The binder covers a largely acidic surface formed by two helices and a tyrosine-bearing loop. This surface belongs to a Streptomyces protein, a WXG100 family type VII secretion target, and the binder is a nanobody (VHH).

Target sequence: MSAADKAKQIVQDMTGMWWPDADESGLRDAAKAWRHFADDLEDVTAAANKTARGIITHNKGEAISAFDDPYWRRYYYEGHGWLQDMIDGARDIAKALDQYADTVHHAVKKLEHECTQGLRSPTPRSRHAKRLPRPHRIPESLRARTARAPVQGHH

Starting nanobody: EVQLVESGGGVVQPGGSLRLSCAASGFTIKRNDLYWYRQAAGIERELIASINPLGFEKYVDSVKGRFTISRDNSENTMYLQMNSLRAEDTGLYYCASEPSRSQRDDDDDIMYWGQGTLVTVSS

In silico complex, binder last:
Amino acid sequence: MSAADKAKQIVQDMTGMWWPDADESGLRDAAKAWRHFADDLEDVTAAANKTARGIITHNKGEAISAFDDPYWRRYYYEGHGWLQDMIDGARDIAKALDQYADTVHHAVKKLEHECTQGLRSPTPRSRHAKRLPRPHRIPESLRARTARAPVQGHH
Amino acid sequence: EVQLVESGGGVVQPGGSLRLSCAASGFTIKRNDLYWYRQAAGIERELIASINPLGFEKYVDSVKGRFTISRDNSENTMYLQMNSLRAEDTGLYYCASEPSRSQRDDDDDIMYWGQGTLVTVSS
């Protein structure tokens, strides 16, 4: 059991809270996938719009005019339409996933800090030393019961 | 290092044509809005044409039908085809680029500028 696994268990025991199921790296991978989807959709939309503009500019008639406005413009025109909304939405989802990953990152670091301070803050024997600046943290190598136990539970 | 480098400017007769190029390095133009600006002597720069990543082109009225903006993402280059040139088209032409609106971050919105290429329409 790694030090991180022990810290997770202790935090869950102390707070009654579950450690977040999603991890930072998983959220960032999901955000990347959503950006990739948005980029692919943008590329497909660009190709479709080029074709649509070609048809509109090289043809005439009521059917072609109706195809341009309102039909095609519902899907894309000057930063508007359903395809633009999907591209924007996918990028917004990616941003939200990265923001959530930031929140998870900060929450995990705060919990690790609190857990580490709990392990490193035994009741001091001497209260007479309160005039001296105390080290803010006990060195990590002094983690009393489980500091770097040489235990490899398996090879 | 980020750079935009214009080329293709020169001296041309009224009614003539020029093709300006703007080569980008240090970034990829594919996801960016691309712009051409022009600046006549003693006047502030004016936007004259734009093209977004989806190929939507916009022009000011004074150049519509005469100028065509285009992009070649594989060459990382944008172009301005200028036809039917007039004396009032004389000026310094700049390319510029920024991430498209759906990718812009409020904290890091940076517009890159070229150094400009001179177009002179002698009449």

Every structure and outcome here comes from computation, not from a laboratory measurement. Numbering is sequential along each chain, with no antibody scheme. Each mutant carries substitutions in the nanobody and is compared with the template, the best design so far.

## Mutant 1

What does Q103→D do in CDR3?

Prediction: The modelled interface deteriorates. Q103 rests against target R91, which aspartate might seem to suit, but the mutant has no reliable placement, leaving the cause unclear.

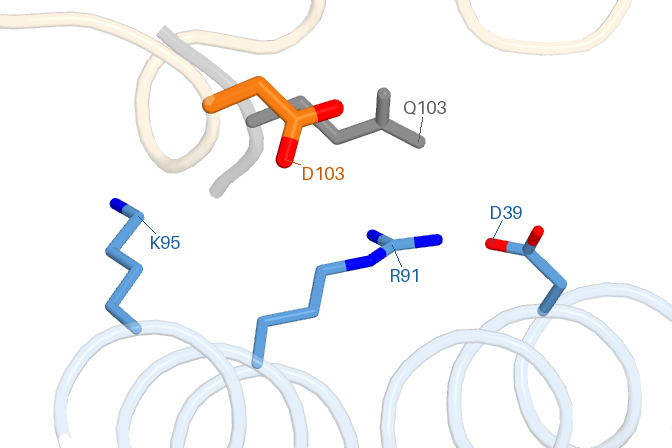
Q103→D on the template's pose near target D39, R91 and K95, with the old side chain gray, the new one orange and target residues blue. Only one of the repeated predictions is pictured each time, with dashes for its possible hydrogen bonds; the text follows the consensus of the predictions, so the two can differ.

## Mutant 2

How does R31→K in CDR1 fare together with F56→Y in CDR2?

Prediction: The pair is predicted to bind far worse. R31 forms salt bridges with target D39, E42 and D43, while F56 lies against the target loop at Y76, Y77 and E78. The mutant cannot be placed with confidence, and this pairing cannot separate the two effects.

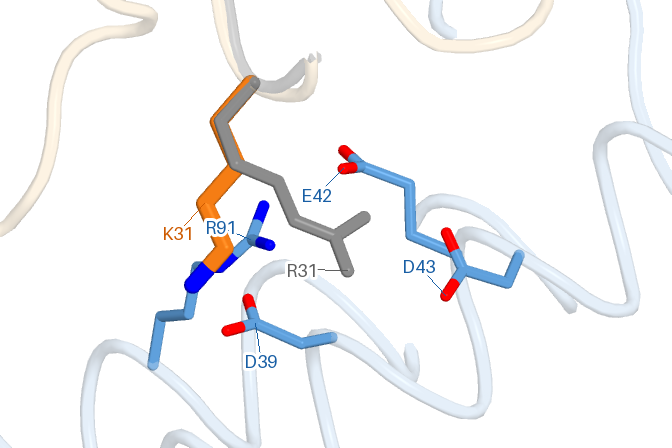
R31→K on the template's pose, with target D39, E42, D43 and R91.

## Mutant 3

What about R31→K alone?

Prediction: Predicted affinity decreases sharply, with no dependable pose. Lysine keeps the charge, but probably cannot span the target's acidic cluster as arginine's broad guanidinium group does. This substitution could account for the previous result, so the effect of F56→Y remains unknown.

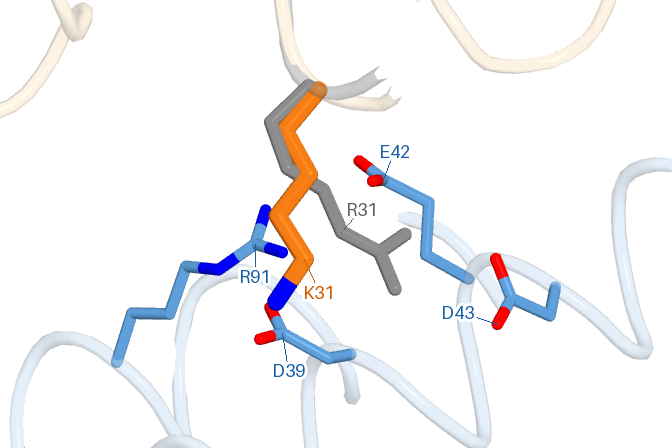
R31→K overlaid on the template beside target D39, E42, D43 and R91.

## Mutant 4

What follows from R101→N in CDR3?

Prediction: It is expected to hurt. R101 pairs with target D88 and hydrogen-bonds to the backbone of target G79. Short, neutral asparagine cannot make that salt bridge, which may explain the mutant's uncertain placement.

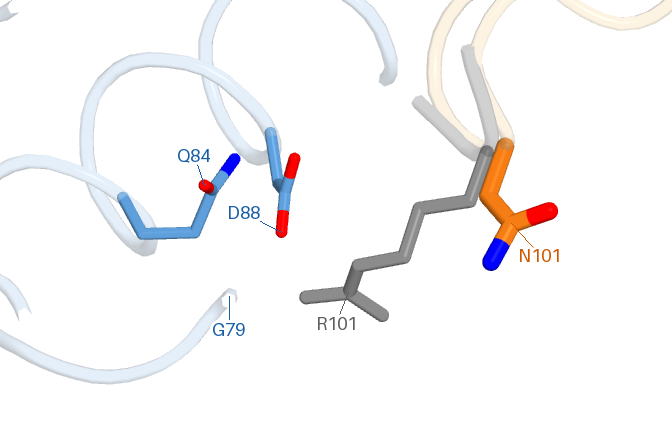
R101→N on the template's pose, with target G79, Q84 and D88.

## Mutant 5

What happens when G55→E adds a side chain to CDR2?

Prediction: The modelled interface improves, and this mutant becomes the template. Glycine only grazes target N49, whereas glutamate settles against target A46. The nanobody shifts, so R31 loses its hydrogen bond to the backbone of target D39 and L54 leaves A46. The new contact with the helix seems to outweigh those losses.

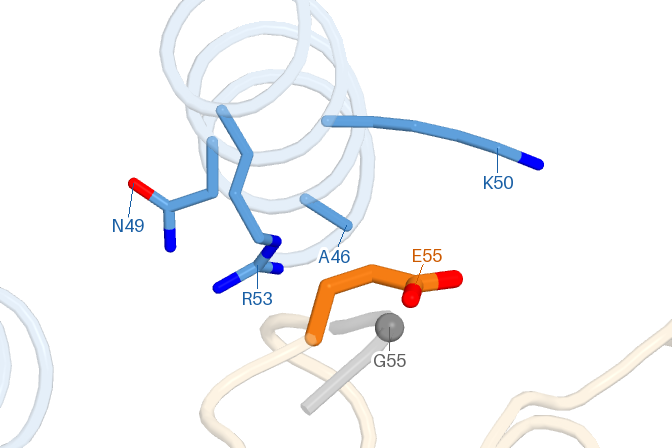
G55→E beside target A46, N49, K50 and R53.

## Mutant 6

How does K30→R in CDR1 fare with the reversal E55→G?

Prediction: The combination is predicted to be severely damaging. In the template, K30 forms a salt bridge with target D43 and E55 touches target A46; the mutant finds no convincing pose. The reversal alone would merely restore the starting nanobody, so R30 probably adds harm of its own.

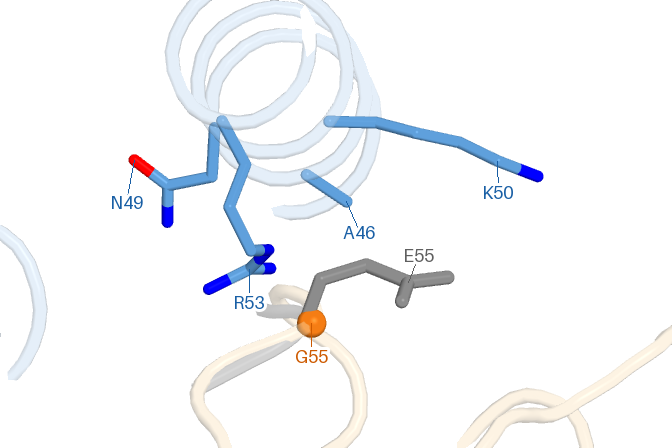
E55→G on the template's pose, with target A46, N49, K50 and R53.

## Mutant 7

What is the effect of P53→K in CDR2?

Prediction: Predicted affinity decreases. Lysine keeps proline's contact with target E42 and adds a salt bridge to it, but brings positive charge near target R91. Although L54 regains target A46, CDR3 loses the contacts of R101 and S102 with target D88 and of Q103 with R91. Repulsion and these losses plausibly cost more than the salt bridge earns.

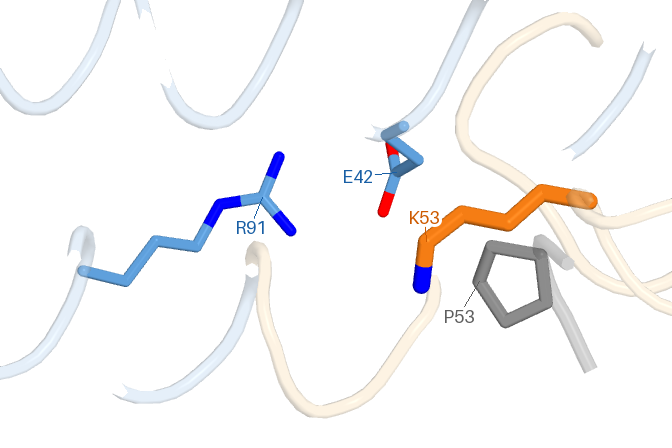
P53→K with target E42 and R91.

## Mutant 8

How does the interface respond to N52→L in CDR2?

Prediction: The mutant is predicted to bind worse. N52 only brushes target Q84 in this template, and leucine finds no lasting partner. The nanobody moves, gaining contacts through R31, L54 and E55 but pulling F56 off target Y76 and Y77. That lost aromatic packing is a likely cause.

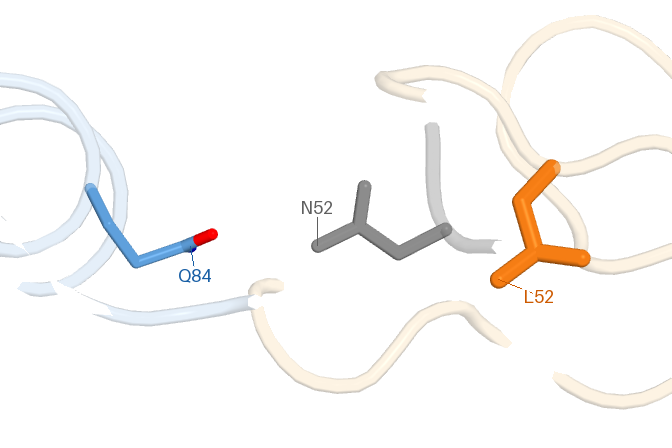
N52→L near target Q84.

## Mutant 9

What do L54→K and K58→Y do together in CDR2?

Prediction: The modelled interface deteriorates greatly, and no trustworthy pose emerges. L54 nestles among target E42, T45, Q84 and I87, its backbone hydrogen-bonded to target N49, while K58 scarcely reaches target E78. Burying a charge at position 54 could be costly, but neither substitution is tested alone.

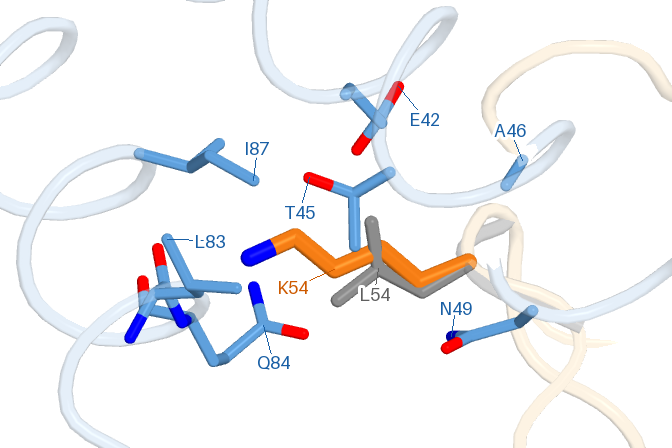
L54→K on the template's pose, with target E42, T45, A46, N49, Q84 and I87.

## Mutant 10

What comes of E98→G with M111→E in CDR3?

Prediction: Predicted affinity increases, and both substitutions enter the template. Neither position touches the target consistently, before or after. R31 recovers its hydrogen bond to the backbone of target D39, while S102 and Q103 let go of target D88 and R91. These contacts do not clearly explain the gain; a change in loop shape is one possibility.

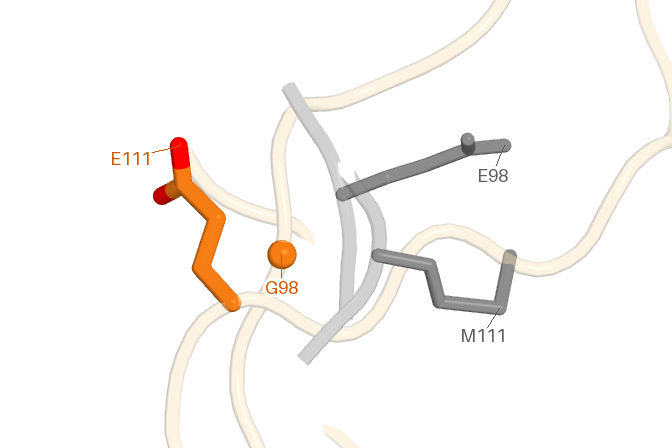
E98→G and M111→E, with no target residue close enough to draw.

## Mutant 11

How does K30→H fare in CDR1?

Prediction: It is predicted to be advantageous, so H30 joins the template. The salt bridge to target D43 becomes a hydrogen bond. A full positive charge is apparently unnecessary here, and a compact, mostly neutral ring may sit more comfortably beside the nanobody's R31.

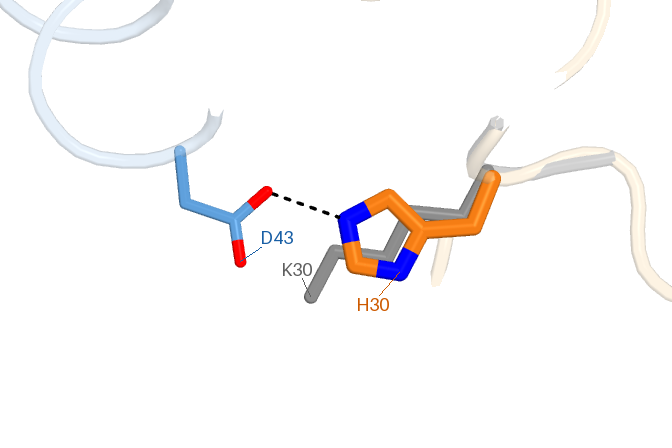
K30→H beside target D43.

## Mutant 12

What does R104→Y change in CDR3?

Prediction: The substitution is predicted to be tolerated, with essentially no change, and the template keeps R104. Neither side chain holds a contact with the target, which fits this indifference.

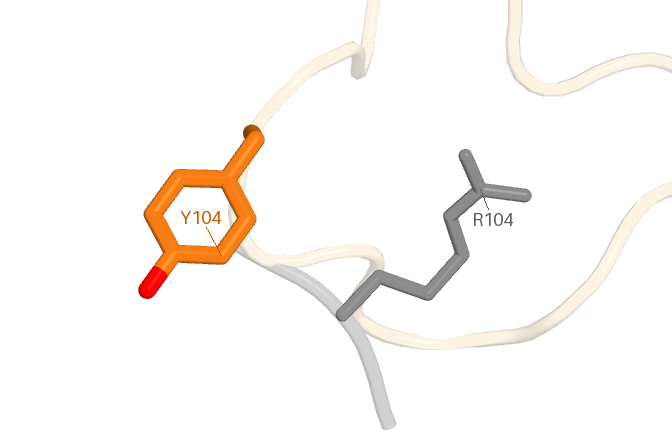
R104→Y with the template laid onto the mutant's pose and no target residue near enough to draw.

## Mutant 13

What happens with N52→W in CDR2 plus Q103→L in CDR3?

Prediction: Together they are expected to hurt badly. In the current template, N52 hydrogen-bonds to target Y76 and Q103 has no persistent partner. The mutant's placement is unreliable. Crowding by bulky tryptophan is a reasonable suspicion, though the pair does not isolate it.

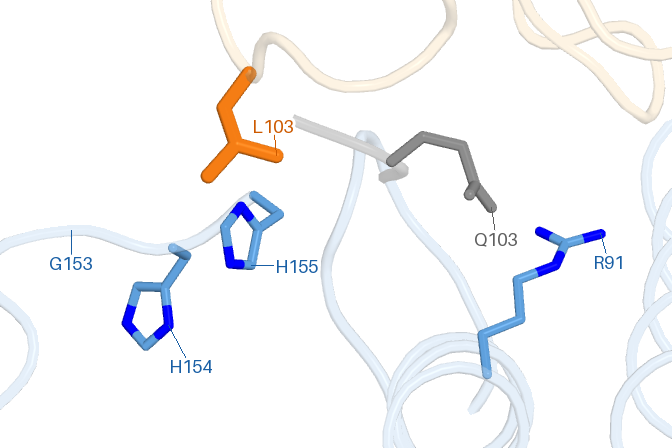
Q103→L on the template's pose, with target R91, G153, H154 and H155.

## Mutant 14

What results from L54→I, an exchange of isomers in CDR2?

Prediction: The mutant is predicted to bind far worse. Isoleucine still touches target E42, T45 and Y76, and adds A46 and N49. However, the pose shifts, nanobody positions 54 and 55 lose their backbone hydrogen bonds to N49, and E55 leaves target A46 and K50. Branching next to the backbone may distort this turn.

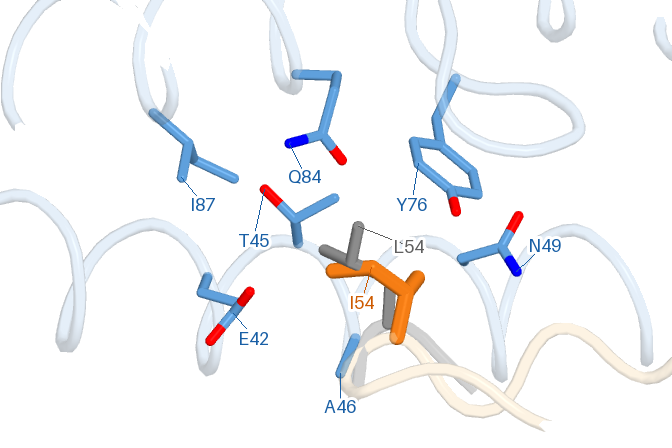
L54→I among target E42, T45, A46, N49, Y76, Q84 and I87.

## Mutant 15

How do H30→E in CDR1 and F56→L in CDR2 fare together?

Prediction: Predicted affinity decreases steeply, and the pose is uncertain. Glutamate would replace a hydrogen-bond partner of target D43 with a like charge, and leucine removes the ring lying against target Y76, Y77 and E78. Either or both could be responsible.

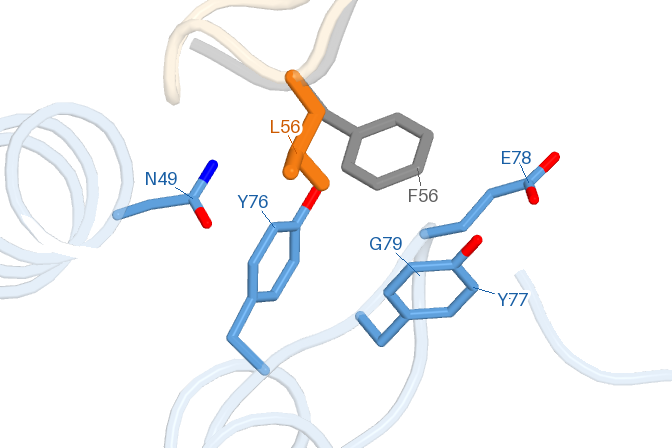
F56→L on the template's pose, with target N49, Y76, Y77, E78 and G79.

## Mutant 16

What does F56→K do in CDR2?

Prediction: It is predicted to be highly damaging. Lysine retains contact with target E78 but not Y76 or Y77. As the nanobody shifts, H30 loses target D43, and R31 loses target E42 and the backbone of D39. New contacts from R31, L54 and S100 to target D40, A46 and E42, respectively, do not compensate. The aromatic ring appears to help orient the whole nanobody.

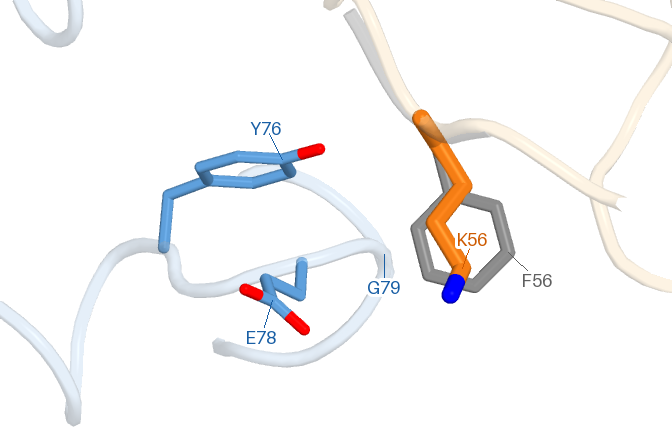
F56→K with the template laid onto the mutant's pose, near target Y76, E78 and G79.

## What the predictions favor

The best design is mutant 11, carrying K30→H, G55→E, E98→G and M111→E. Its interface is modelled with confidence, and it is predicted to bind far better than the starting nanobody.

Final nanobody: EVQLVESGGGVVQPGGSLRLSCAASGFTIHRNDLYWYRQAAGIERELIASINPLEFEKYVDSVKGRFTISRDNSENTMYLQMNSLRAEDTGLYYCASGPSRSQRDDDDDIEYWGQGTLVTVSS

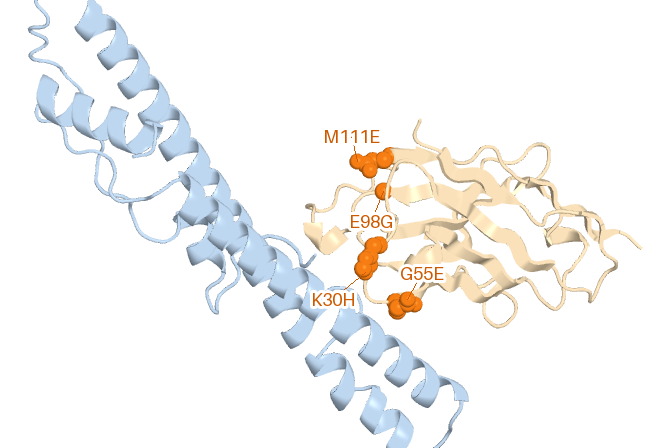
The final complex, with the target pale blue, the nanobody pale orange and side chains that differ from the start as orange spheres.

CDR1 and CDR2 carry the final modelled interface. In CDR1, the predictions favor arginine at 31 facing target D39, E42 and D43, with histidine at 30 hydrogen-bonding to D43.

In CDR2, they favor a small polar asparagine at 52 for target Y76, then proline at 53, leucine at 54 and glutamate at 55 along the helix, with backbone hydrogen bonds to target N49. An aromatic phenylalanine at 56 covers the tyrosine loop, and the retained K58 pairs with target E78. CDR3 ends without steady contacts yet still matters: R101 and Q103 are preferred to the single replacements tried, and G98 with E111 is favored as a pair.

The predictions argue against lysine at 31, 53 or 56, leucine at 52 and isoleucine at 54. Even on this acidic surface, side-chain shape appears to count for more than added positive charge.